# Fitting a minibinder to an alcohol dehydrogenase-like protein from Rotaria

Our target is an Fe-containing alcohol dehydrogenase-like C-terminal domain-containing protein from Rotaria, possibly just one domain of it: MTFLDVEARQRALIGAWLGLWSDELITPMGPSHSIGYQLGSHFGIPHGICSCLTLAGTVAIQAKYLPDTEVKQLGSLLPFVTKITPHEDIGGPREQALKVSEAIAKLIADLDLTSTLHDFQVPMSSFEGIIERALPDGKTDLRYKDFVTLLENIY

We start from this 92-residue minibinder: GPYNVELLPLPSGRNLPVVKDDSPPSPIDVILAIAEMVEFFVGMSPDPEKQKKFLREAIEDLEEAERRVKNPKAKRGIREARELLEEMLKNI

The predicted pose of the binder on its target:
Amino acid sequence: MTFLDVEARQRALIGAWLGLWSDELITPMGPSHSIGYQLGSHFGIPHGICSCLTLAGTVAIQAKYLPDTEVKQLGSLLPFVTKITPHEDIGGPREQALKVSEAIAKLIADLDLTSTLHDFQVPMSSFEGIIERALPDGKTDLRYKDFVTLLENIY
Amino acid sequence: GPYNVELLPLPSGRNLPVVKDDSPPSPIDVILAIAEMVEFFVGMSPDPEKQKKFLREAIEDLEEAERRVKNPKAKRGIREARELLEEMLKNI
Repeated sequence: MTFLDVEARQRALIGAWLGLWSDELITPMGPSHSIGYQLGSHFGIPHGICSCLTLAGTVAIQAKYLPDTEVKQLGSLLPFVTKITPHEDIGGPREQALKVSEAIAKLIADLDLTSTLHDFQVPMSSFEGIIERALPDGKTDLRYKDFVTLLENIY
Repeated sequence: GPYNVELLPLPSGRNLPVVKDDSPPSPIDVILAIAEMVEFFVGMSPDPEKQKKFLREAIEDLEEAERRVKNPKAKRGIREARELLEEMLKNI
């Protein structure tokens, strides 16, 4: 099975189209995009590469911290990423959301898009500043340490 | 790439990009689309009634797109996205 067939191209276009809906509603920016903005603006990393670097890790952190309703919505992406239906015996909503993170990481690797912050000369001394600026509550955000660790893990 | 799409006008007033040919997406475009879907599903308005309205409008758009699009592979991609949104609506 290829991940790059016409059906997948159409789904990718719908994903981008859904993103345009958020511009018309008051929706909070998610951590992958907010961290990606910091990486892009400070280190010139292209937006798509920023997602390849951070998306799987940010989804794993979201699986840990999101309220039950939102984590269930996140888990329902699983069939889109892996073609595995959510009703299969893979556990509860948080386990399904964690599987979405794992599926994203596998897909990025299968597409040969895995890279590191070291590859883009992002110094470890910048990590705390990146996360502090990316999170609404900065260093007081409950997730702060997990997001700093995320950056350390992709160095 | 993105140059080989037709823009399909939909009831919401939004235009859906529909593939015109069988060219595969760039690998990065697939990851960007997943990132936008994560943003959409998690970052929707915190008001459940706005979430439901938003999803119903998107589902209606994709239903119309599914009826009008003739390319079988594009139609299947649209159907799969609509079914995902319908499942999400049930969870609200």

The site is broad and mostly helical. The binder's first helix lies along hydrophobic target residues such as Leu55, Phe80 and Ile104, and passes a more polar spot at Gly30 and His33. Its strands and its other two helices gather around the target helix that carries Arg9, Trp17 and Trp21.

All the structures and binding changes we discuss come from computation, not experiment. We build each design on the best one so far, the reference, and compare the two.

## V18M+E39L

We begin with V18M+E39L, which is a far poorer predicted binder. In the reference, the binder's Glu39, on the first helix, hydrogen-bonds to the target's His33 and Gly30 backbone, while Val18, on the binder's second strand, only grazes target Gln10. Leucine cannot make those bonds, which may matter, but this design has no reliable pose to inspect.

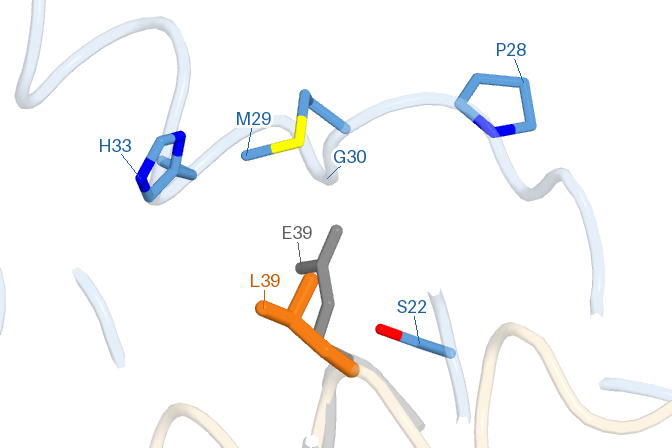
E39L is shown with the old side chain in gray, the new one in orange, and target residues including Gly30 and His33 in blue. These views use one predicted model apiece and draw its polar contacts as dashes; a bond that most other predictions lack is treated as absent in the text.

## D22N

D22N is predicted to be neutral. This binder loop position rests against the target's Val6 as either aspartate or asparagine, so its charge seems unimportant. We keep the reference.

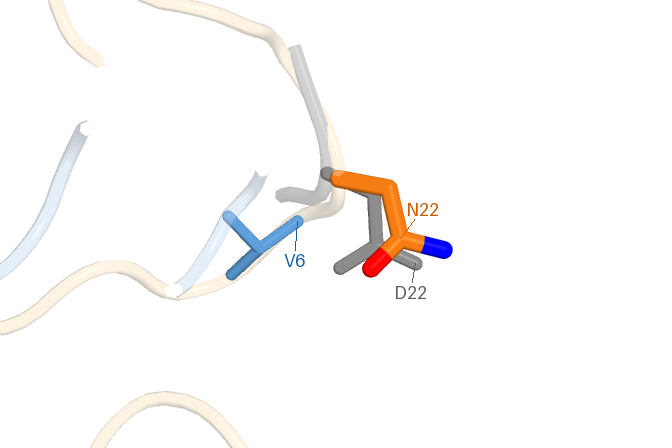
D22N is shown beside the target's Val6.

## M44N

With M44N, we get a poorer predicted binder. The binder's Met44, in the loop after the first helix, leans on target Gln73, whereas asparagine only brushes target Thr27 and Pro28. The shorter, polar side chain probably covers less surface.

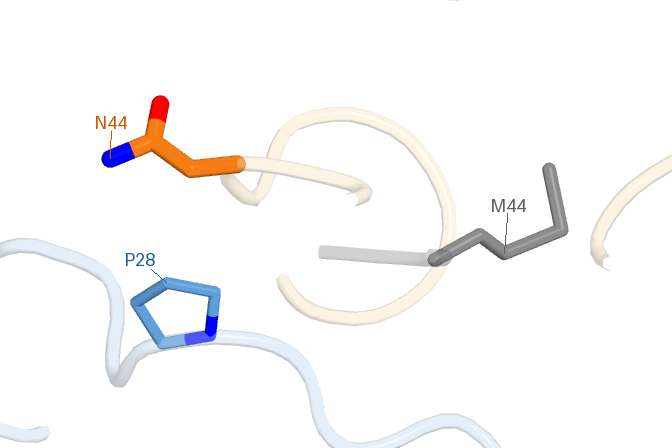
M44N appears near target Pro28, with the old binder laid onto the new pose.

## S23Y

S23Y makes essentially no difference to predicted binding. The binder's Ser23, in a loop, has a backbone hydrogen bond with target Arg9, and tyrosine finds no lasting contact. That bond appears dispensable, but the ring offers no gain, so serine stays.

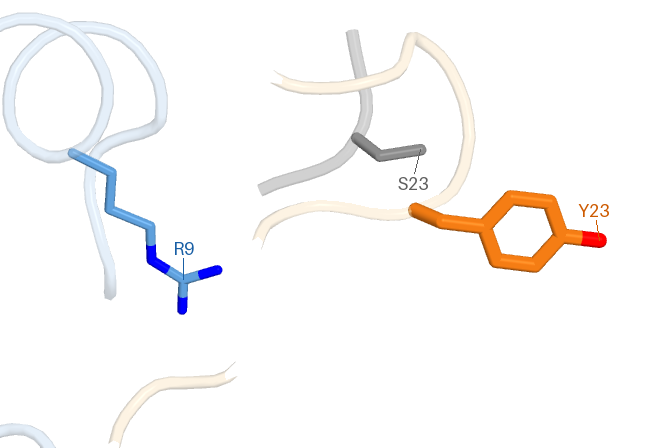
S23Y is shown with the target's Arg9.

## D29E+A33G

D29E+A33G, both in the binder's first helix, is predicted to be beneficial. Asp29 hardly reaches the target's Ala12, but glutamate, one carbon longer, forms a salt bridge with target Arg9. Meanwhile, glycine at binder position 33 loosens the contact that alanine makes with target Ala12. The salt bridge is the tempting explanation, although we cannot divide the credit between the replacements. Both enter the new reference.

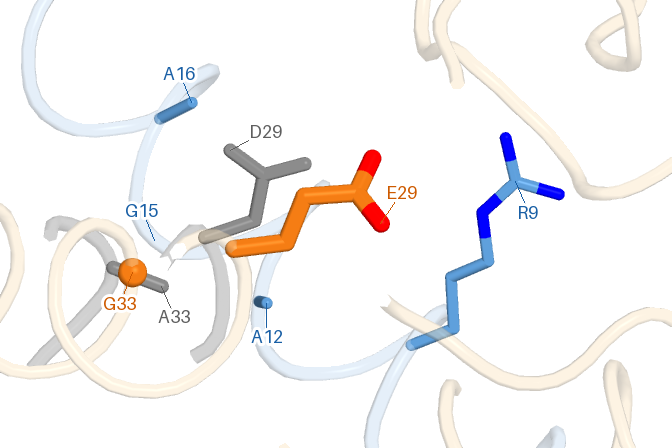
D29E+A33G is shown among target residues Arg9, Ala12, Gly15 and Ala16.

## D61N+K73S

Next comes D61N+K73S, a poorer predicted binder. Position 61, on the binder's second helix, still touches target Trp17, and position 73, on its third, still touches target Val6. Elsewhere, the binder's Phe54 and Met88 lose contact with target Glu24 and Gln73, respectively. Each replacement removes a charge, but their own contacts do not explain the decline.

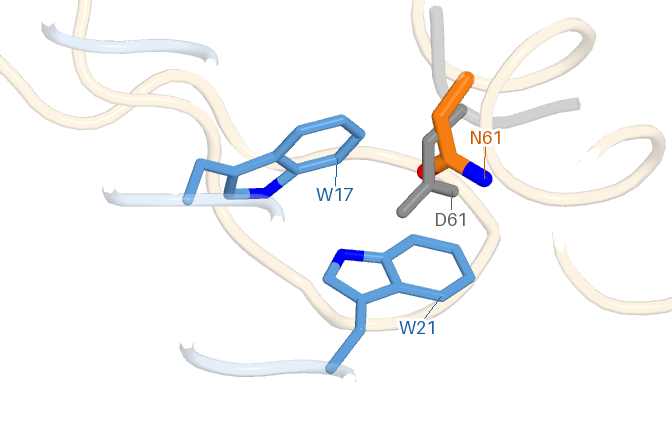
D61N is shown with the target's Trp17 and Trp21.

## V30W+F54W

The pair V30W+F54W is predicted to be deleterious. On the binder's first helix, Trp30 presses against target Ala8 and Leu107, where valine makes only glancing contacts. On its second helix, Phe54 spans target Trp21, Glu24 and Leu25, and tryptophan retains only Leu25. The larger rings may fit less comfortably, though either could be responsible.

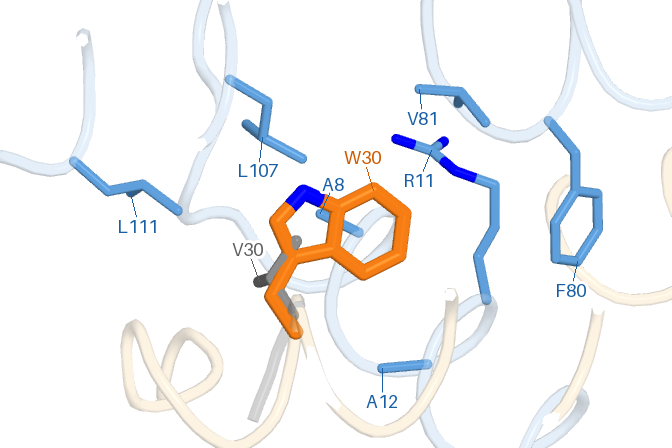
V30W is shown among target residues including Ala8, Phe80 and Leu107.

## I31L+E39V

I31L+E39V gives us a much poorer predicted binder. The binder's Ile31, on the first helix, nestles among target Ser51, Cys52, Leu107, Ile108 and Leu111. Leucine, which branches differently, keeps only Cys52 and Ile108 of these and picks up target Leu113. Valine at binder position 39 gives up the hydrogen bond to target Gly30 and the contact with His33. Both a changed fit and a lost polar group could contribute.

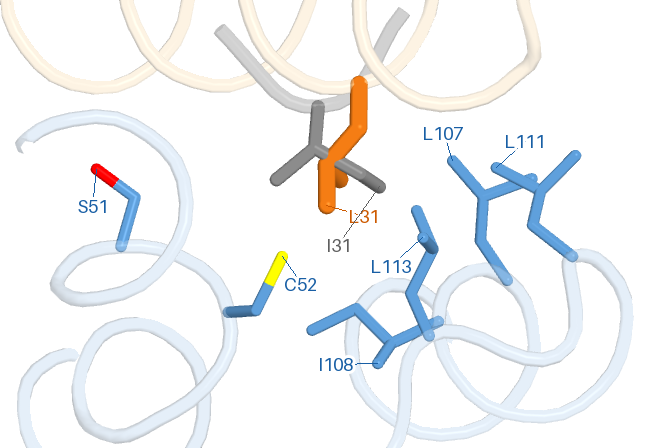
I31L is shown with target Ser51, Cys52, Leu107, Ile108, Leu111 and Leu113.

## F40G+F54V

Removing two binder rings with F40G+F54V is predicted to be deleterious. Phe40, on the first helix, lies against target Leu18, and glycine leaves only a faint touch on target Gly19. Valine at binder position 54 holds target Trp21 but no longer reaches Glu24 or Leu25. Less buried hydrophobic surface is a plausible cause.

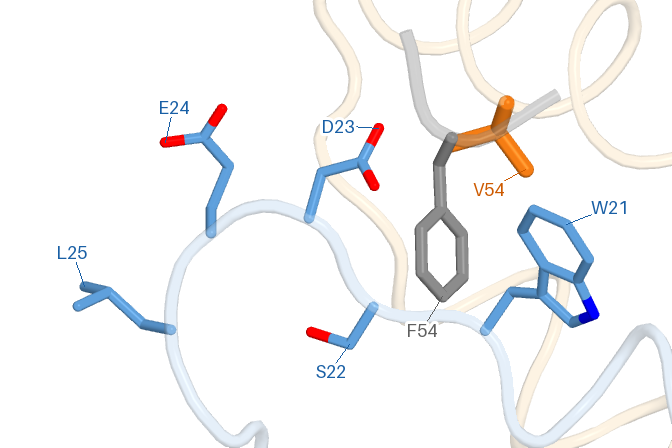
F54V is shown beside the target stretch from Trp21 to Leu25.

## M44V+L62V

M44V+L62V is a poorer predicted binder than the reference. The binder's Met44 now rests on target Leu25, while valine scarcely reaches target Thr27. Position 62, on the binder's second helix, meets target Trp17 with either residue. Together with M44N, this suggests that length helps at position 44, although L62V may share the cost.

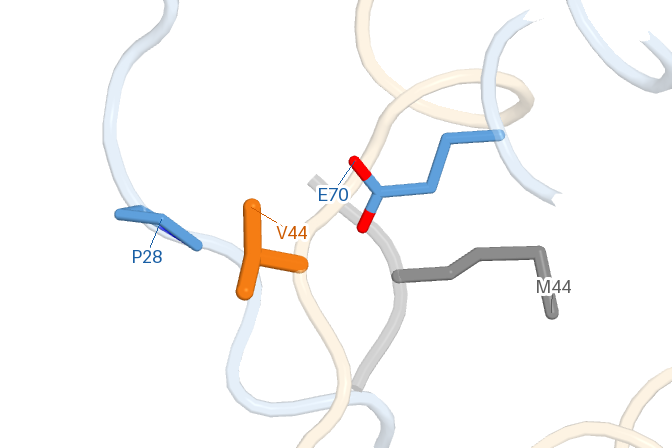
M44V appears with target Pro28 and Glu70, with the old binder laid onto the new pose.

## I34L

I34L, on its own, yields a better predicted binder. In the binder's first helix, isoleucine contacts target Val81 and Ile104, and leucine here keeps only Ile104, so the local contacts do not explain the gain. Elsewhere, the binder's Leu10 and Arg14 engage target Trp17, and its Val30 meets target Leu111. Leucine generally suits helices better than isoleucine and may let the binder settle differently. This becomes our reference.

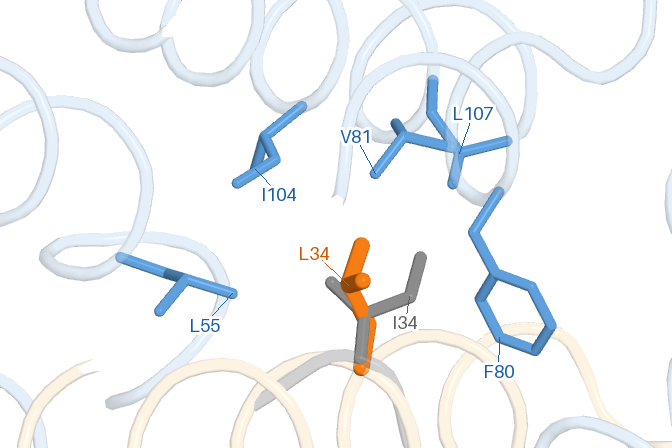
I34L is shown among target Leu55, Phe80, Val81, Ile104 and Leu107.

## E39Y+D61M

E39Y+D61M is predicted to be strongly deleterious. In the reference, the binder's Glu39 hydrogen-bonds to target Gly30 and His33, and its Asp61 sits against target Trp17. The new design cannot be placed with confidence, so we can only suspect that a bulky ring suits the polar spot badly.

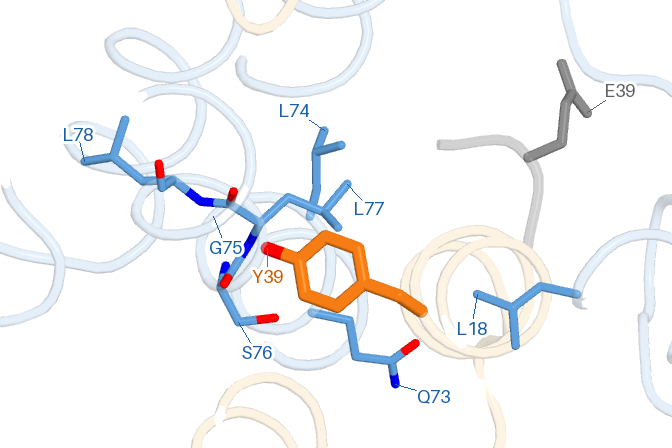
E39Y is laid onto the earlier design's pose, with target Leu18 and Gln73 through Leu78 drawn.

## P25A+A81V

With P25A+A81V, we have a better predicted binder. In the binder's loop, Pro25 touches target Leu4, Asp5, Ala8 and Arg9. Alanine keeps Leu4 and Arg9 and adds a hydrogen bond between its own backbone and that of Leu4, perhaps because it has the amide hydrogen that proline lacks. On the binder's third helix, Val81 preserves alanine's contact with target Ile14 and also reaches target Arg11. Either gain could matter, and we carry both replacements forward.

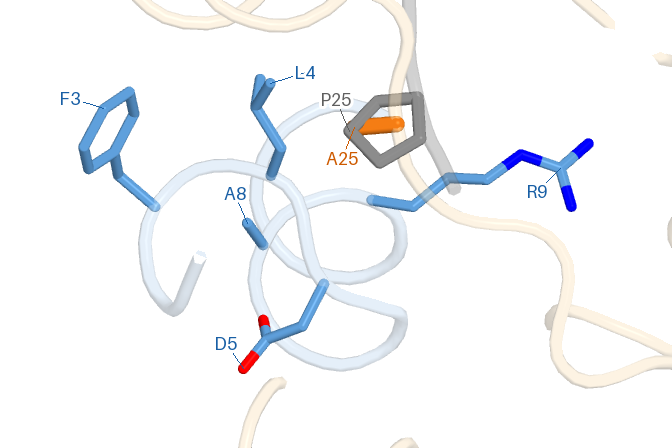
P25A is shown with target Phe3, Leu4, Asp5, Ala8 and Arg9.

## A35S+E39D

The prediction for A35S+E39D is neutral. Position 35, on the binder's first helix, stays against target Leu55, while the shorter Asp39 loses glutamate's hydrogen bonds and only skims target Gly30 and His33. Notice what this implies: those particular bonds may matter less than having an acidic or polar group here. The reference stands.

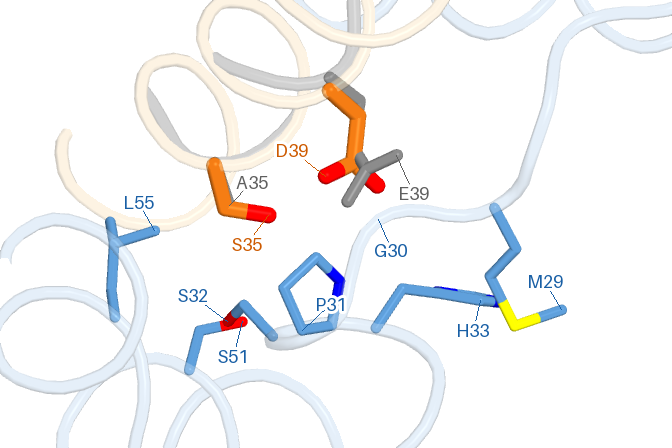
A35S+E39D is shown with target residues including Gly30, His33 and Leu55.

## E39M+F40Y

E39M+F40Y is a far poorer predicted binder. The binder's Met39 still touches target His33 but makes no hydrogen bonds, and its Tyr40 meets target Leu18 and Trp21 just as phenylalanine does. We have put a nonpolar group in a polar place and a hydroxyl in a hydrophobic one, and either might be costly.

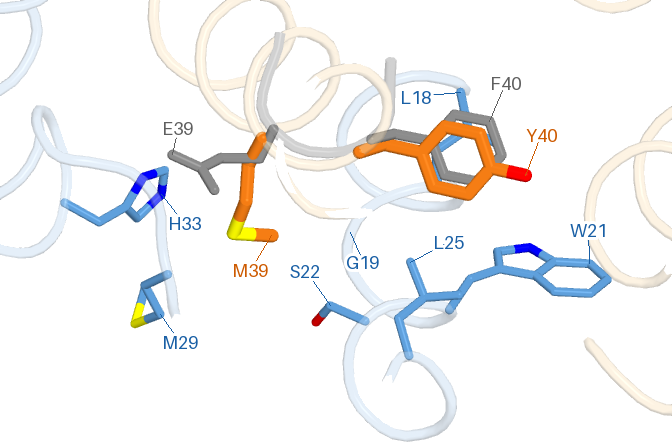
E39M+F40Y is shown with target residues including Leu18, Trp21 and His33.

## V19L+F40Y

V19L+F40Y is predicted to be highly deleterious. On the binder's second strand, Leu19 keeps the backbone hydrogen bond to target Gln10 but shifts from target Val6 toward Leu13, which the binder's Val5 stops touching. The binder's Tyr40 keeps its neighbors and adds target Leu25. These contacts hardly explain so large a drop. F40Y, shared with the previous design, is a suspect, but we have not seen it alone.

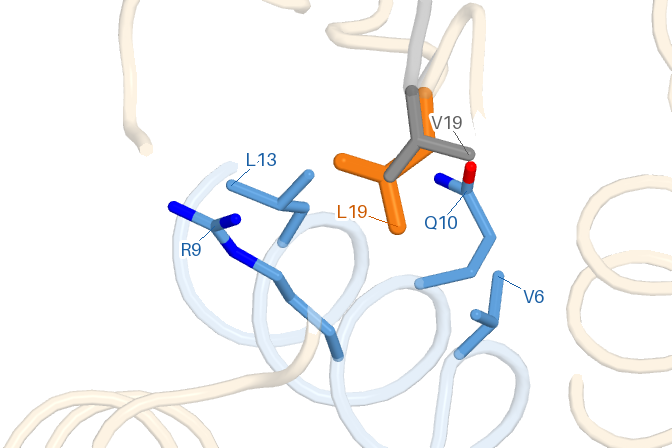
V19L is shown with target Val6, Arg9, Gln10 and Leu13.

## D21V

D21V leaves predicted binding about the same. The binder's loop loses the salt bridge from Asp21 to target Arg9, while its Ser23 gains a hydrogen bond to that arginine, possibly compensating. We retain aspartate.

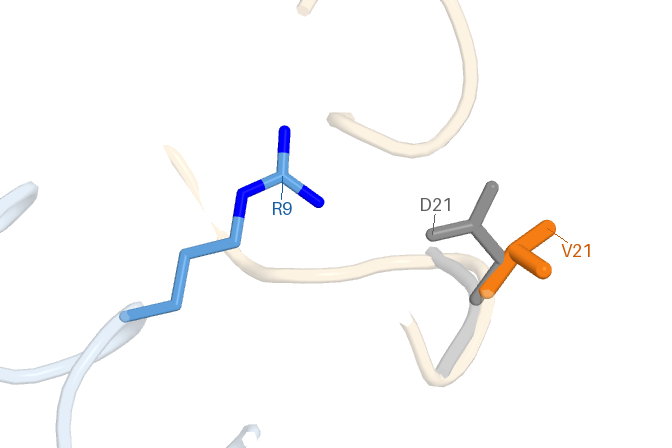
D21V is shown beside the target's Arg9.

## L34W+M37L

L34W+M37L, in the binder's first helix, makes a poorer predicted binder. Tryptophan keeps target Phe80 and Val81 but exchanges Ile104 for Arg11. At binder position 37, methionine lies against target Leu18 and Phe80, whereas leucine meets target Arg11 and Gly15. Both positions give up hydrophobic partners, which may account for the result.

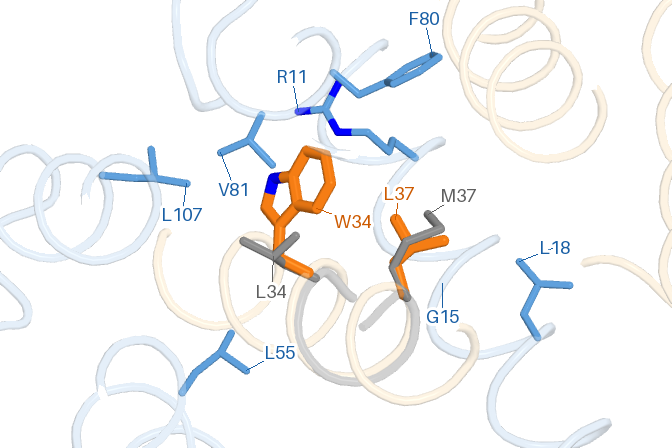
L34W+M37L is shown with target residues including Arg11, Leu18, Phe80 and Val81.

## P25A+D29E+A33G+I34L+A81V

Our best design carries these five replacements. It is a far better predicted binder than the start, and its interface is modelled with confidence.

Here is its sequence: GPYNVELLPLPSGRNLPVVKDDSPASPIEVILGLAEMVEFFVGMSPDPEKQKKFLREAIEDLEEAERRVKNPKAKRGIREVRELLEEMLKNI

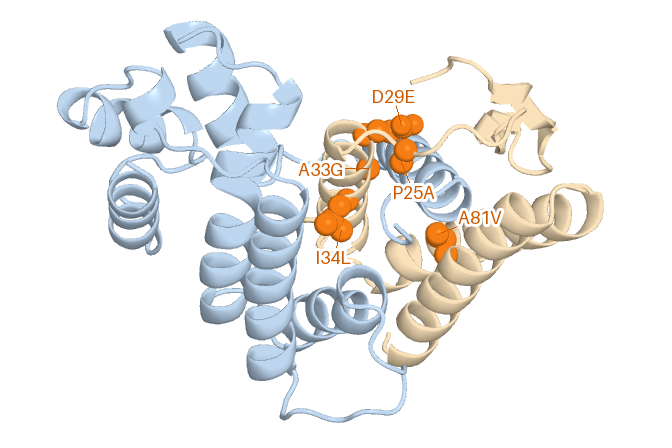
The final complex shows the target in pale blue and the binder in pale orange, with side chains that differ from the start as orange spheres.

So what does this target want? The predictions favor a closely fitted hydrophobic face on the binder's first helix, with Ile31, Leu34, Met37 and Phe40, supported by a long Met44 and by Phe54 against the target's Trp21 and Leu25. At binder position 39 they favor an acidic side chain, glutamate or aspartate, facing target Gly30 and His33.

Near the target's N terminus, the favored binder has a free backbone amide at position 25, beside target Leu4, a glutamate at 29 that reaches target Arg9, and a valine at 81 against target Arg11 and Ile14. Binder loop positions 21 to 23 look tolerant.

The predictions argue against hydrophobic or aromatic residues at binder position 39, tyrosine or glycine at 40, shorter side chains at 44 and 54, and tryptophan at 30, 34 or 54. Most of this evidence comes from paired replacements, so the cleanest preferences are leucine over isoleucine at 34 and methionine over asparagine at 44.